# Fitting a nanobody to an RRM domain

How does a binder grip a surface where aromatic rings and prolines lie among charged side chains and exposed backbone? It must cover the greasy parts while finding partners for polar groups that lose their water. This is the problem posed by the RRM domain of the uncharacterized RNA-binding protein C902.04 from Schizosaccharomyces pombe. All structures and binding effects here are computed rather than measured, and may be mistaken.

Target: TALEVRNIPEEHFNEENIRSFFSKFGVLEKVELNPTHHSCVLEFTSHEAANNAWSSPEPIFNNRFIKIFWYNP

Starting nanobody: EVQLVESGGRLVRTGGSLRLSCAASGSTDSIYAVGWFRQAPGKEREVVALIRWRIDIPWHADFVKGRFTISRDNAKNTVYLQMNSLKPEDTAVYYCAAVYDDDDNEYWGQGTQVTVSS

Backbone model:
């Protein structure tokens, strides 16, 4: 139920912006920032919310190449 | 390492239609997404439409919704942009670009000119 968002530009790289964008898909349990890699891990409370976020056609932060993957630790 | 070649740009009248093609060759298996972009003279390049490579999820910018449609032919490694109800403000060089899963570089084609006359 966790996702990884990669290639987040510095201007959007904070928990407030990330939560603001992704909360539309459901309730976020956890947002874990990784500033070294300009990425974050998102945990939704439901798999349905996570799947909706992963499959959403909308560009993240209106940025065409911010990428979203299923998190694989 | 992907090579992108756009085609289909030409002069058309207001209200007309065009279909642009972006042929992808080389290392295409790891492409995350392909998009169409445009740049009019004196303006910044802007995103028009995107499509996720492996799951074929399209997205269109608000200024083209209902008029342009991005699509992909998986058999030919080709991405299309169907442009309907064209306006003079759609005049621009149209580019396709790709990004890979594990690469933060963007790979661009050479562009194709679209001119919409009144």
């Amino acid at each position: 139920t966790a996702l990884e968002v990669r290639n987040i530009p510095e201007e959007h790289f904070n928990e407030e912006n990330i939560r603001s964008f992704f909360s539309k898909f459901g309730v976020l349990e956890k947002v874990e920032l990784n500033p070294t890699h300009h990425s974050c891990v998102l945990e939704f409370t439901s798999h349905e919310a996570a799947n909706n976020a992963w499959s959403s056609p909308e560009p993240i932060f209106n940025n065409r190449f911010i990428k979203i993957f299923w998190y694989n630790p | 390492e992907v090579q992108l070649v756009e085609s289909g740009g030409r002069l058309v009248r207001t209200g007309g239609s065009l279909r642009l093609s972006c042929a992808a060759s080389g290392s295409t298996d790891s492409i995350y997404a392909v998009g169409w972009f445009r740049q009019a003279p004196g303006k910044e390049r802007e995103v028009v439409a995107l499509i996720r490579w492996r799951i074929d999820i399209p997205w269109h910018a608000d200024f083209v919704k209902g008029r342009f449609t991005i699509s992909r032919d998986n058999a030919k490694n080709t991405v299309y942009l169907q442009m309907n109800s064209l306006k003079p403000e759609d005049t621009a060089v149209y580019y396709c670009a790709a990004v890979y899963d594990d690469d933060d570089n963007e790979y661009w084609g050479q562009g194709t000119q679209v001119t919409v006359s009144s």

Numbering runs sequentially along each chain, without an antibody scheme. Every mutation is in the binder and is judged against the current lead, initially the starting nanobody.

## Trial 1: R52->I/I55->V/D102->Y

Q: What does R52->I/I55->V/D102->Y do to affinity?

A: Predicted affinity holds steady, so the lead stays. Binder position 52 trades a hydrogen bond to the target's W54 backbone for packing on its P57, and position 102 trades a salt bridge with target R6 for contact with F69. Gains and losses may cancel.

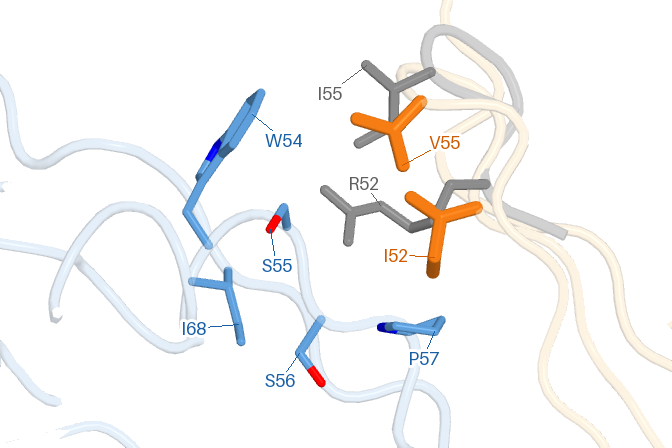
R52->I/I55->V near target W54 and P57, with old side chains gray, new ones orange and target residues blue. Here and below, any dashes link polar atoms that lie close in one sampled model; the description keeps to bonds found in a majority of the models.

## Trial 2: Y32->V/A97->W

Q: Keep or cut Y32->V/A97->W?

A: Cut; predicted binding worsens. In CDR1, Y32 lies against target K67 and F69 and hydrogen-bonds to the I68 backbone. Valine probably cannot do either job, though the variant has no reliable pose to confirm this.

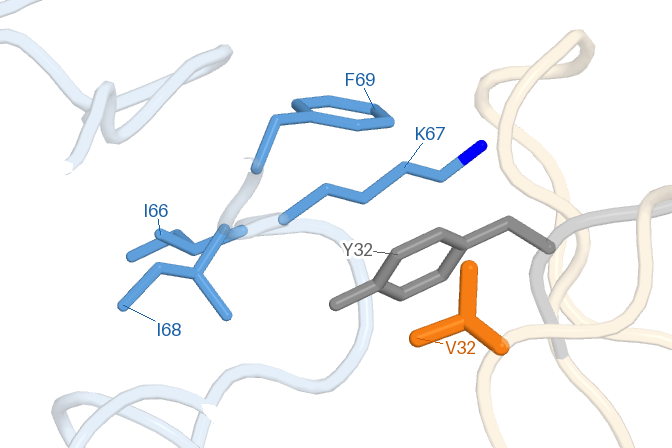
Y32->V beside target K67, I68 and F69.

## Trial 3: L50->A/I57->V/D103->Y

Q: Would you expect L50->A/I57->V/D103->Y to loosen the hold?

A: No, the modelled hold is similar, and the lead stays. The smaller CDR2 side chains still reach the target, though salt bridges to its R6 and R64 disappear. Binder Y103 keeps the bond to target K67, which uses the binder's backbone.

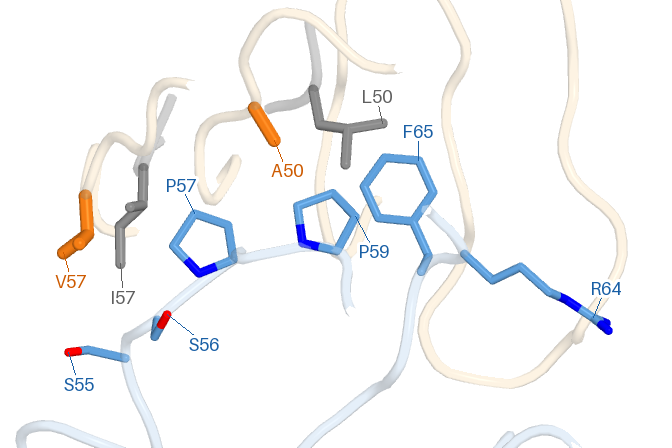
L50->A/I57->V near target S55, P57 and P59.

## Trial 4: Y32->W/E106->Q

Q: Does Y32->W/E106->Q improve complementarity?

A: No, computed binding worsens. Tryptophan lacks tyrosine's hydroxyl, and glutamine lacks the charge that pairs binder E106 with target R64. Either could matter, but the new pose is uncertain.

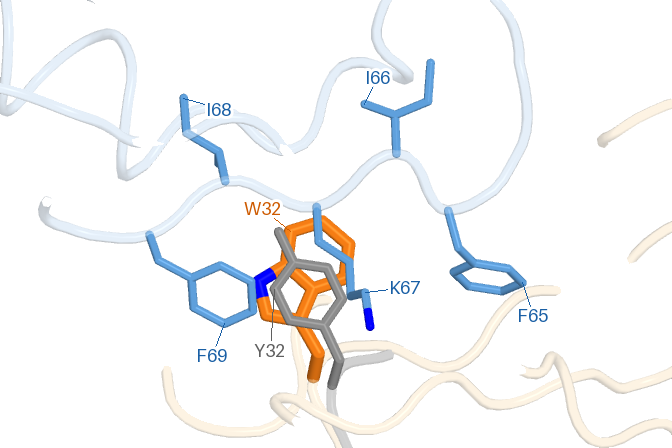
Y32->W beside target K67, I68 and F69.

## Trial 5: A97->R/D101->S/D104->E

Q: Could A97->R/D101->S/D104->E tighten the hold?

A: No, the predicted hold is looser. In the lead's CDR3, D101 touches target F69 and bonds through its backbone to K67, while the other two residues contribute little contact. Without a dependable pose, the cause stays open.

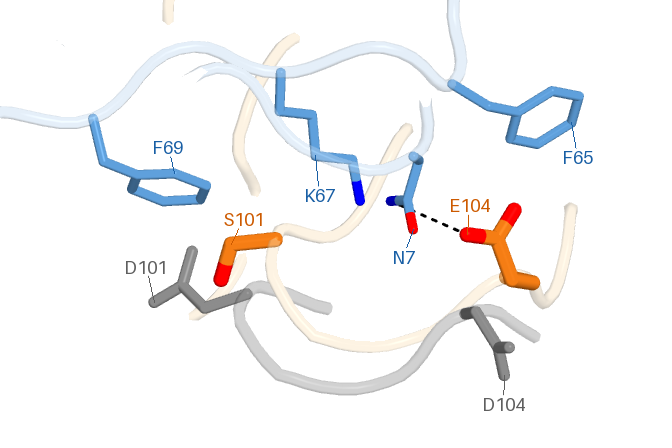
D101->S/D104->E near target N7, K67 and F69.

## Trial 6: Y32->E/R52->I/Y100->E

Q: Does the nanobody bind better with Y32->E/R52->I/Y100->E?

A: No, it is predicted to bind worse. It gives up the side chains that hydrogen-bond to the target backbone at I68 and W54, which may be why no clear pose emerges.

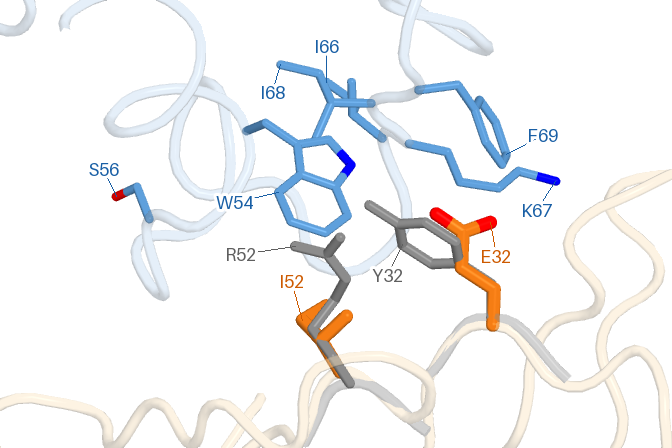
Y32->E/R52->I laid onto the lead's pose, near target W54 and I68.

## Trial 7: A33->Y/P58->M

Q: What does A33->Y/P58->M do to affinity?

A: It raises predicted affinity, and both mutations enter the lead. Where CDR1's alanine makes no lasting contact, tyrosine reaches target R64, packing against it and forming a hydrogen bond. Binder M58, like the proline, only grazes target P57. The trial does not separate their contributions.

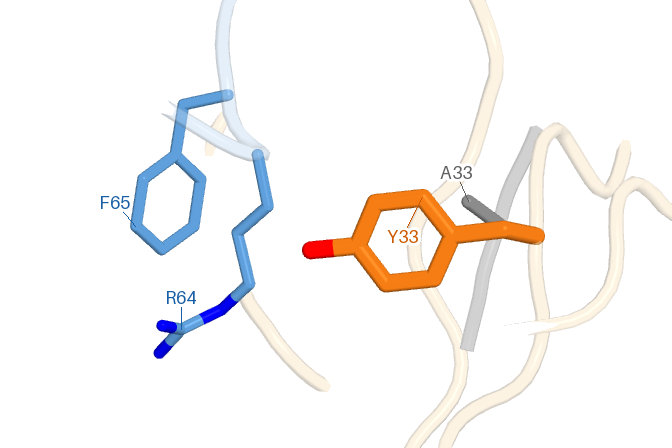
A33->Y beside target R64 and F65.

## Trial 8: R52->K/I55->V/V99->L

Q: What is your call on R52->K/I55->V/V99->L?

A: Keep; predicted binding improves, making this the current lead. Binder K52 retains the bond to target W54 and adds packing on P57, while binder V55 adds target S55. In CDR3, the longer L99 reaches target F65 and K67. Together they plausibly fill the interface better.

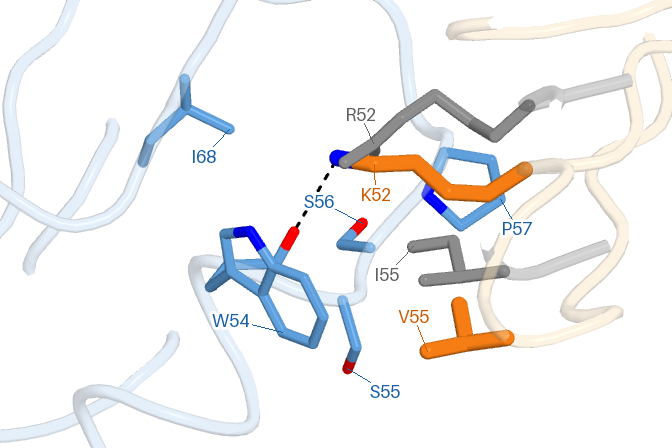
R52->K/I55->V near target W54, S55 and P57.

## Trial 9: Y32->R/D103->L

Q: Would you expect Y32->R/D103->L to loosen the hold?

A: Yes, the modelled hold loosens greatly. Arginine replaces the ring lying on target K67 and F69 with a positive charge that K67 might repel, although the variant cannot be placed reliably.

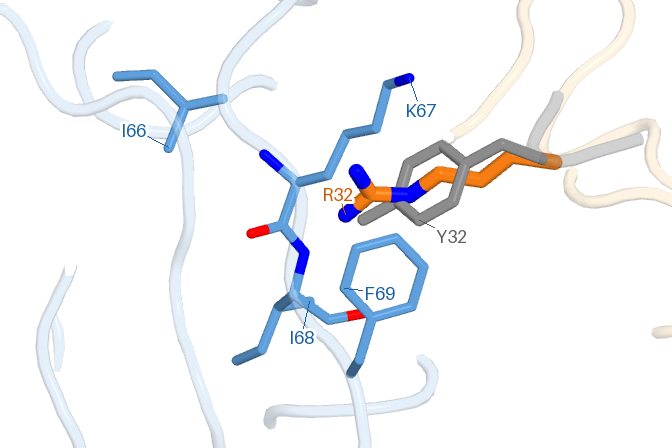
Y32->R laid onto the lead's pose, beside target K67 and F69.

## Trial 10: R54->L/W59->Y/D101->Q

Q: Does R54->L/W59->Y/D101->Q improve the fit?

A: No, computed binding is far worse. Binder Y59 still covers target P57, E58 and P59, Q101 keeps the aspartate's contacts, and position 54 loses only a glancing touch. The contacts do not explain the drop.

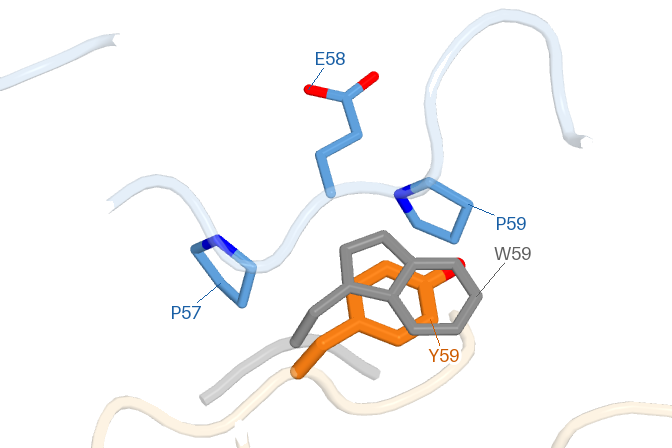
W59->Y against target P57, E58 and P59.

## Trial 11: T28->I/R54->S

Q: Could T28->I/R54->S give a tighter hold?

A: Yes, the predicted hold tightens, and both mutations join the lead. Before and after, binder position 28 has no stable contact and position 54 just brushes target W54, so the contacts leave this gain unexplained.

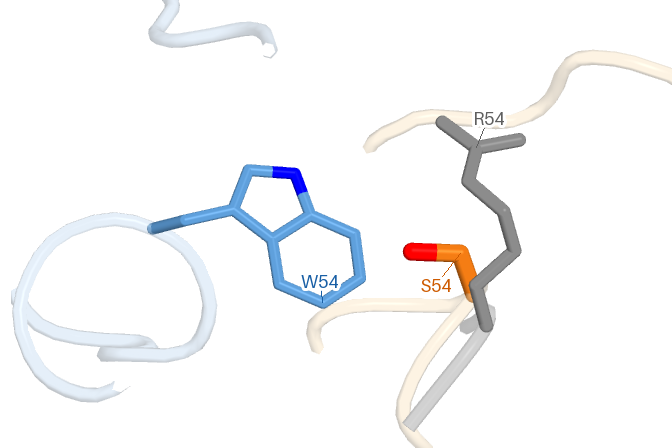
R54->S beside target W54.

## Trial 12: K52->R/Y100->D

Q: Is binding better with K52->R/Y100->D?

A: No, it is predicted to be much worse. Hydrogen bonds to target W54, S56 and K67 survive, but binder position 52 stops packing on P57, and packing on S55 and R64 thins elsewhere. A poorer fit or the loss of the CDR3 ring could be responsible.

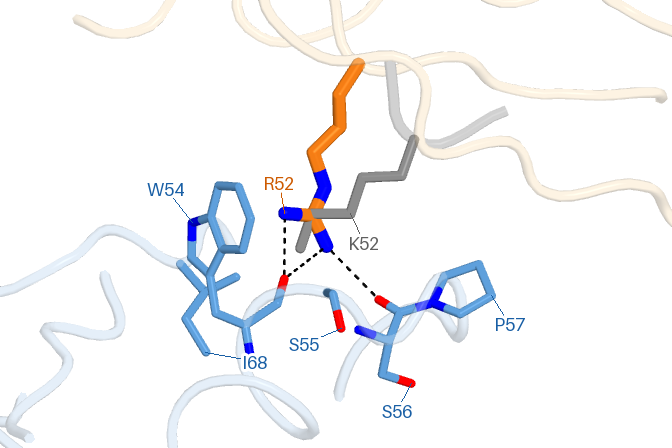
K52->R near target W54, S56 and P57.

## Trial 13: M58->V/L99->R/D101->N

Q: What does M58->V/L99->R/D101->N do to affinity?

A: It lowers predicted affinity. Binder R99 gains hydrogen bonds to the target backbone at R64 and F65, but puts a positive charge near K67, where leucine packs in the lead. Repulsion may outweigh the new bonds.

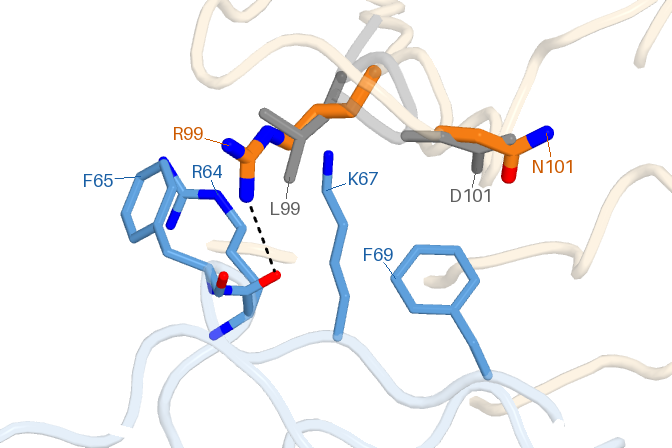
L99->R/D101->N near target R64, F65, K67 and F69.

## Trial 14: W59->F/D101->E

Q: Keep or cut W59->F/D101->E?

A: Cut; predicted binding worsens sharply. The lead's W59 spans target P57 to P59, and a smaller ring may cover that loop less well. The pose is unresolved, however, and the glutamate could also matter.

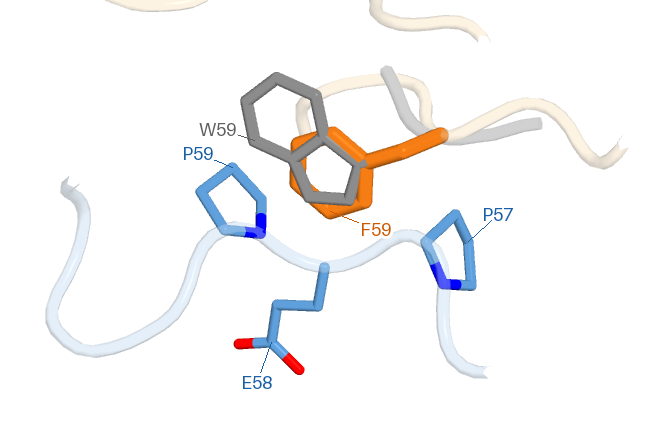
W59->F beside target P57, E58 and P59.

## Trial 15: K52->S/E106->D

Q: Would you expect K52->S/E106->D to loosen the hold?

A: Yes, the computed hold is far looser. Both side chains shorten, perhaps falling short of the target's W54 and S56 backbone and its R64 charge, respectively. No trustworthy pose settles this.

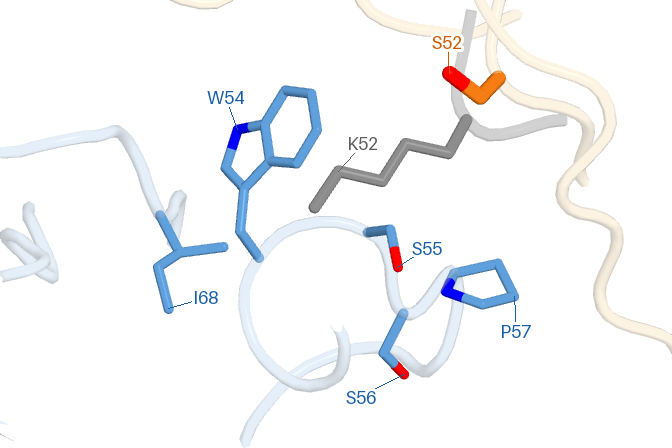
K52->S laid onto the lead's pose, near target W54, S56 and P57.

## Trial 16: Y32->W/K52->A/M58->F

Q: Does Y32->W/K52->A/M58->F improve complementarity?

A: No, predicted binding falls steeply. The binder loses the hydroxyl and the amine that bond to the target backbone at I68, W54 and S56. Extra aromatic bulk apparently cannot compensate, though the pose is uncertain.

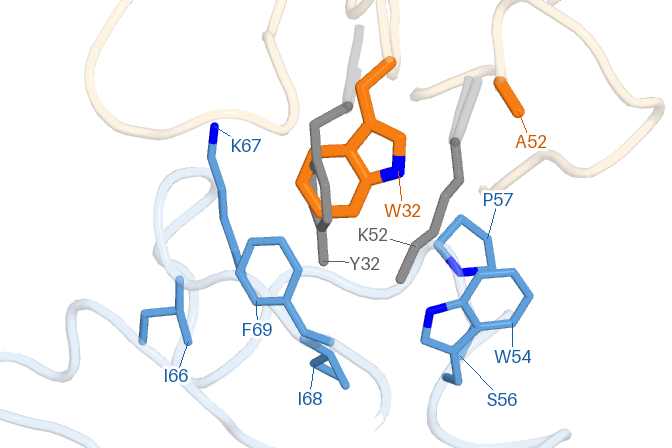
Y32->W/K52->A near target W54, S56, I68 and F69.

## Trial 17: V55->I/L99->I

Q: Could V55->I/L99->I tighten the hold?

A: No, the modelled hold is much looser. Binder position 55 keeps its partners, while position 99 stays on target F65 but exchanges K67 for R64. Isoleucine branches closer to the backbone than leucine, so shape may matter as much as greasiness.

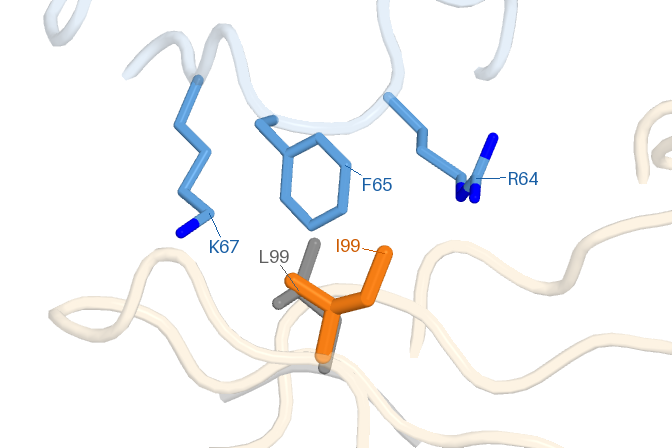
L99->I beside target R64, F65 and K67.

## Trial 18: V55->I/L99->G/D103->G

Q: Does the nanobody bind better with V55->I/L99->G/D103->G?

A: No, predicted binding is far worse. Binder G99 has no side chain to cover target F65 and K67, and CDR2 loses some packing along target P57 to P59. The glycines may also make CDR3 floppier.

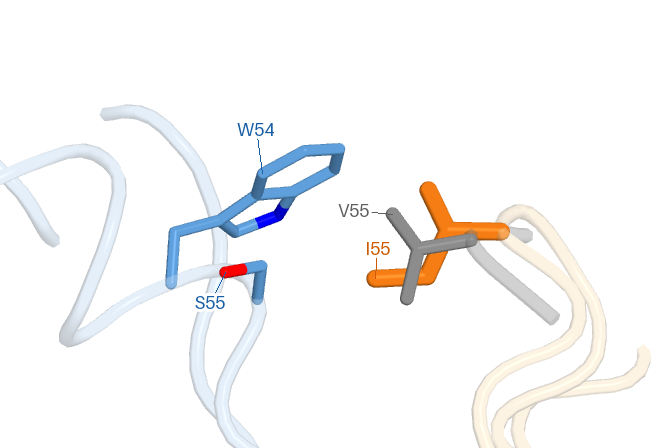
V55->I beside target W54 and S55.

## What this target wants

The best design is the lead from trial 11, carrying T28->I/A33->Y/R52->K/R54->S/I55->V/P58->M/V99->L. It is predicted to bind far better than the start, with moderate confidence in the modelled interface.

Final nanobody: EVQLVESGGRLVRTGGSLRLSCAASGSIDSIYYVGWFRQAPGKEREVVALIKWSVDIMWHADFVKGRFTISRDNAKNTVYLQMNSLKPEDTAVYYCAALYDDDDNEYWGQGTQVTVSS

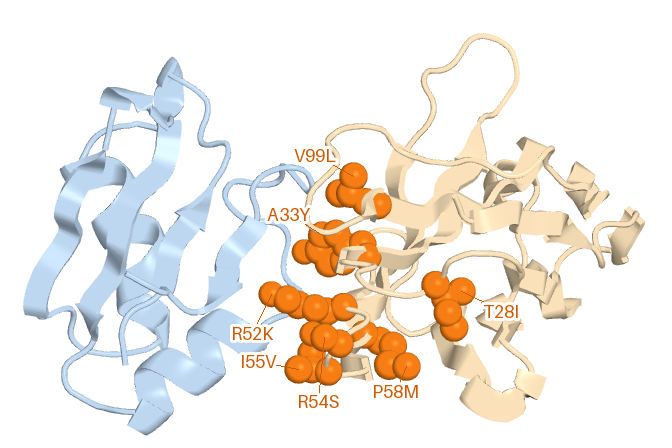
The final complex, with the target pale blue, the binder pale orange and mutated side chains as orange spheres.

The predictions favor side chains that both pack and hydrogen-bond to exposed target backbone. Binder Y32 does this at target I68 and binder K52 at target W54 and S56. In the final model, binder Y33 rests on target R64 and bonds to the P57 backbone.

Around these, they favor well-shaped nonpolar cover: binder W59 over the target's P57 to P59 loop, V55 against its W54 and S55, and L99 on its F65 and K67. The CDR3 backbone at 100, 101 and 103 holds target K67, while binder E106 supplies a negative charge for target R64.

They disfavor replacing binder Y32, shrinking W59 or K52, neutralizing or shortening E106, and putting arginine, isoleucine or glycine at 99. Because every trial combines mutations, each preference at a single position remains an inference.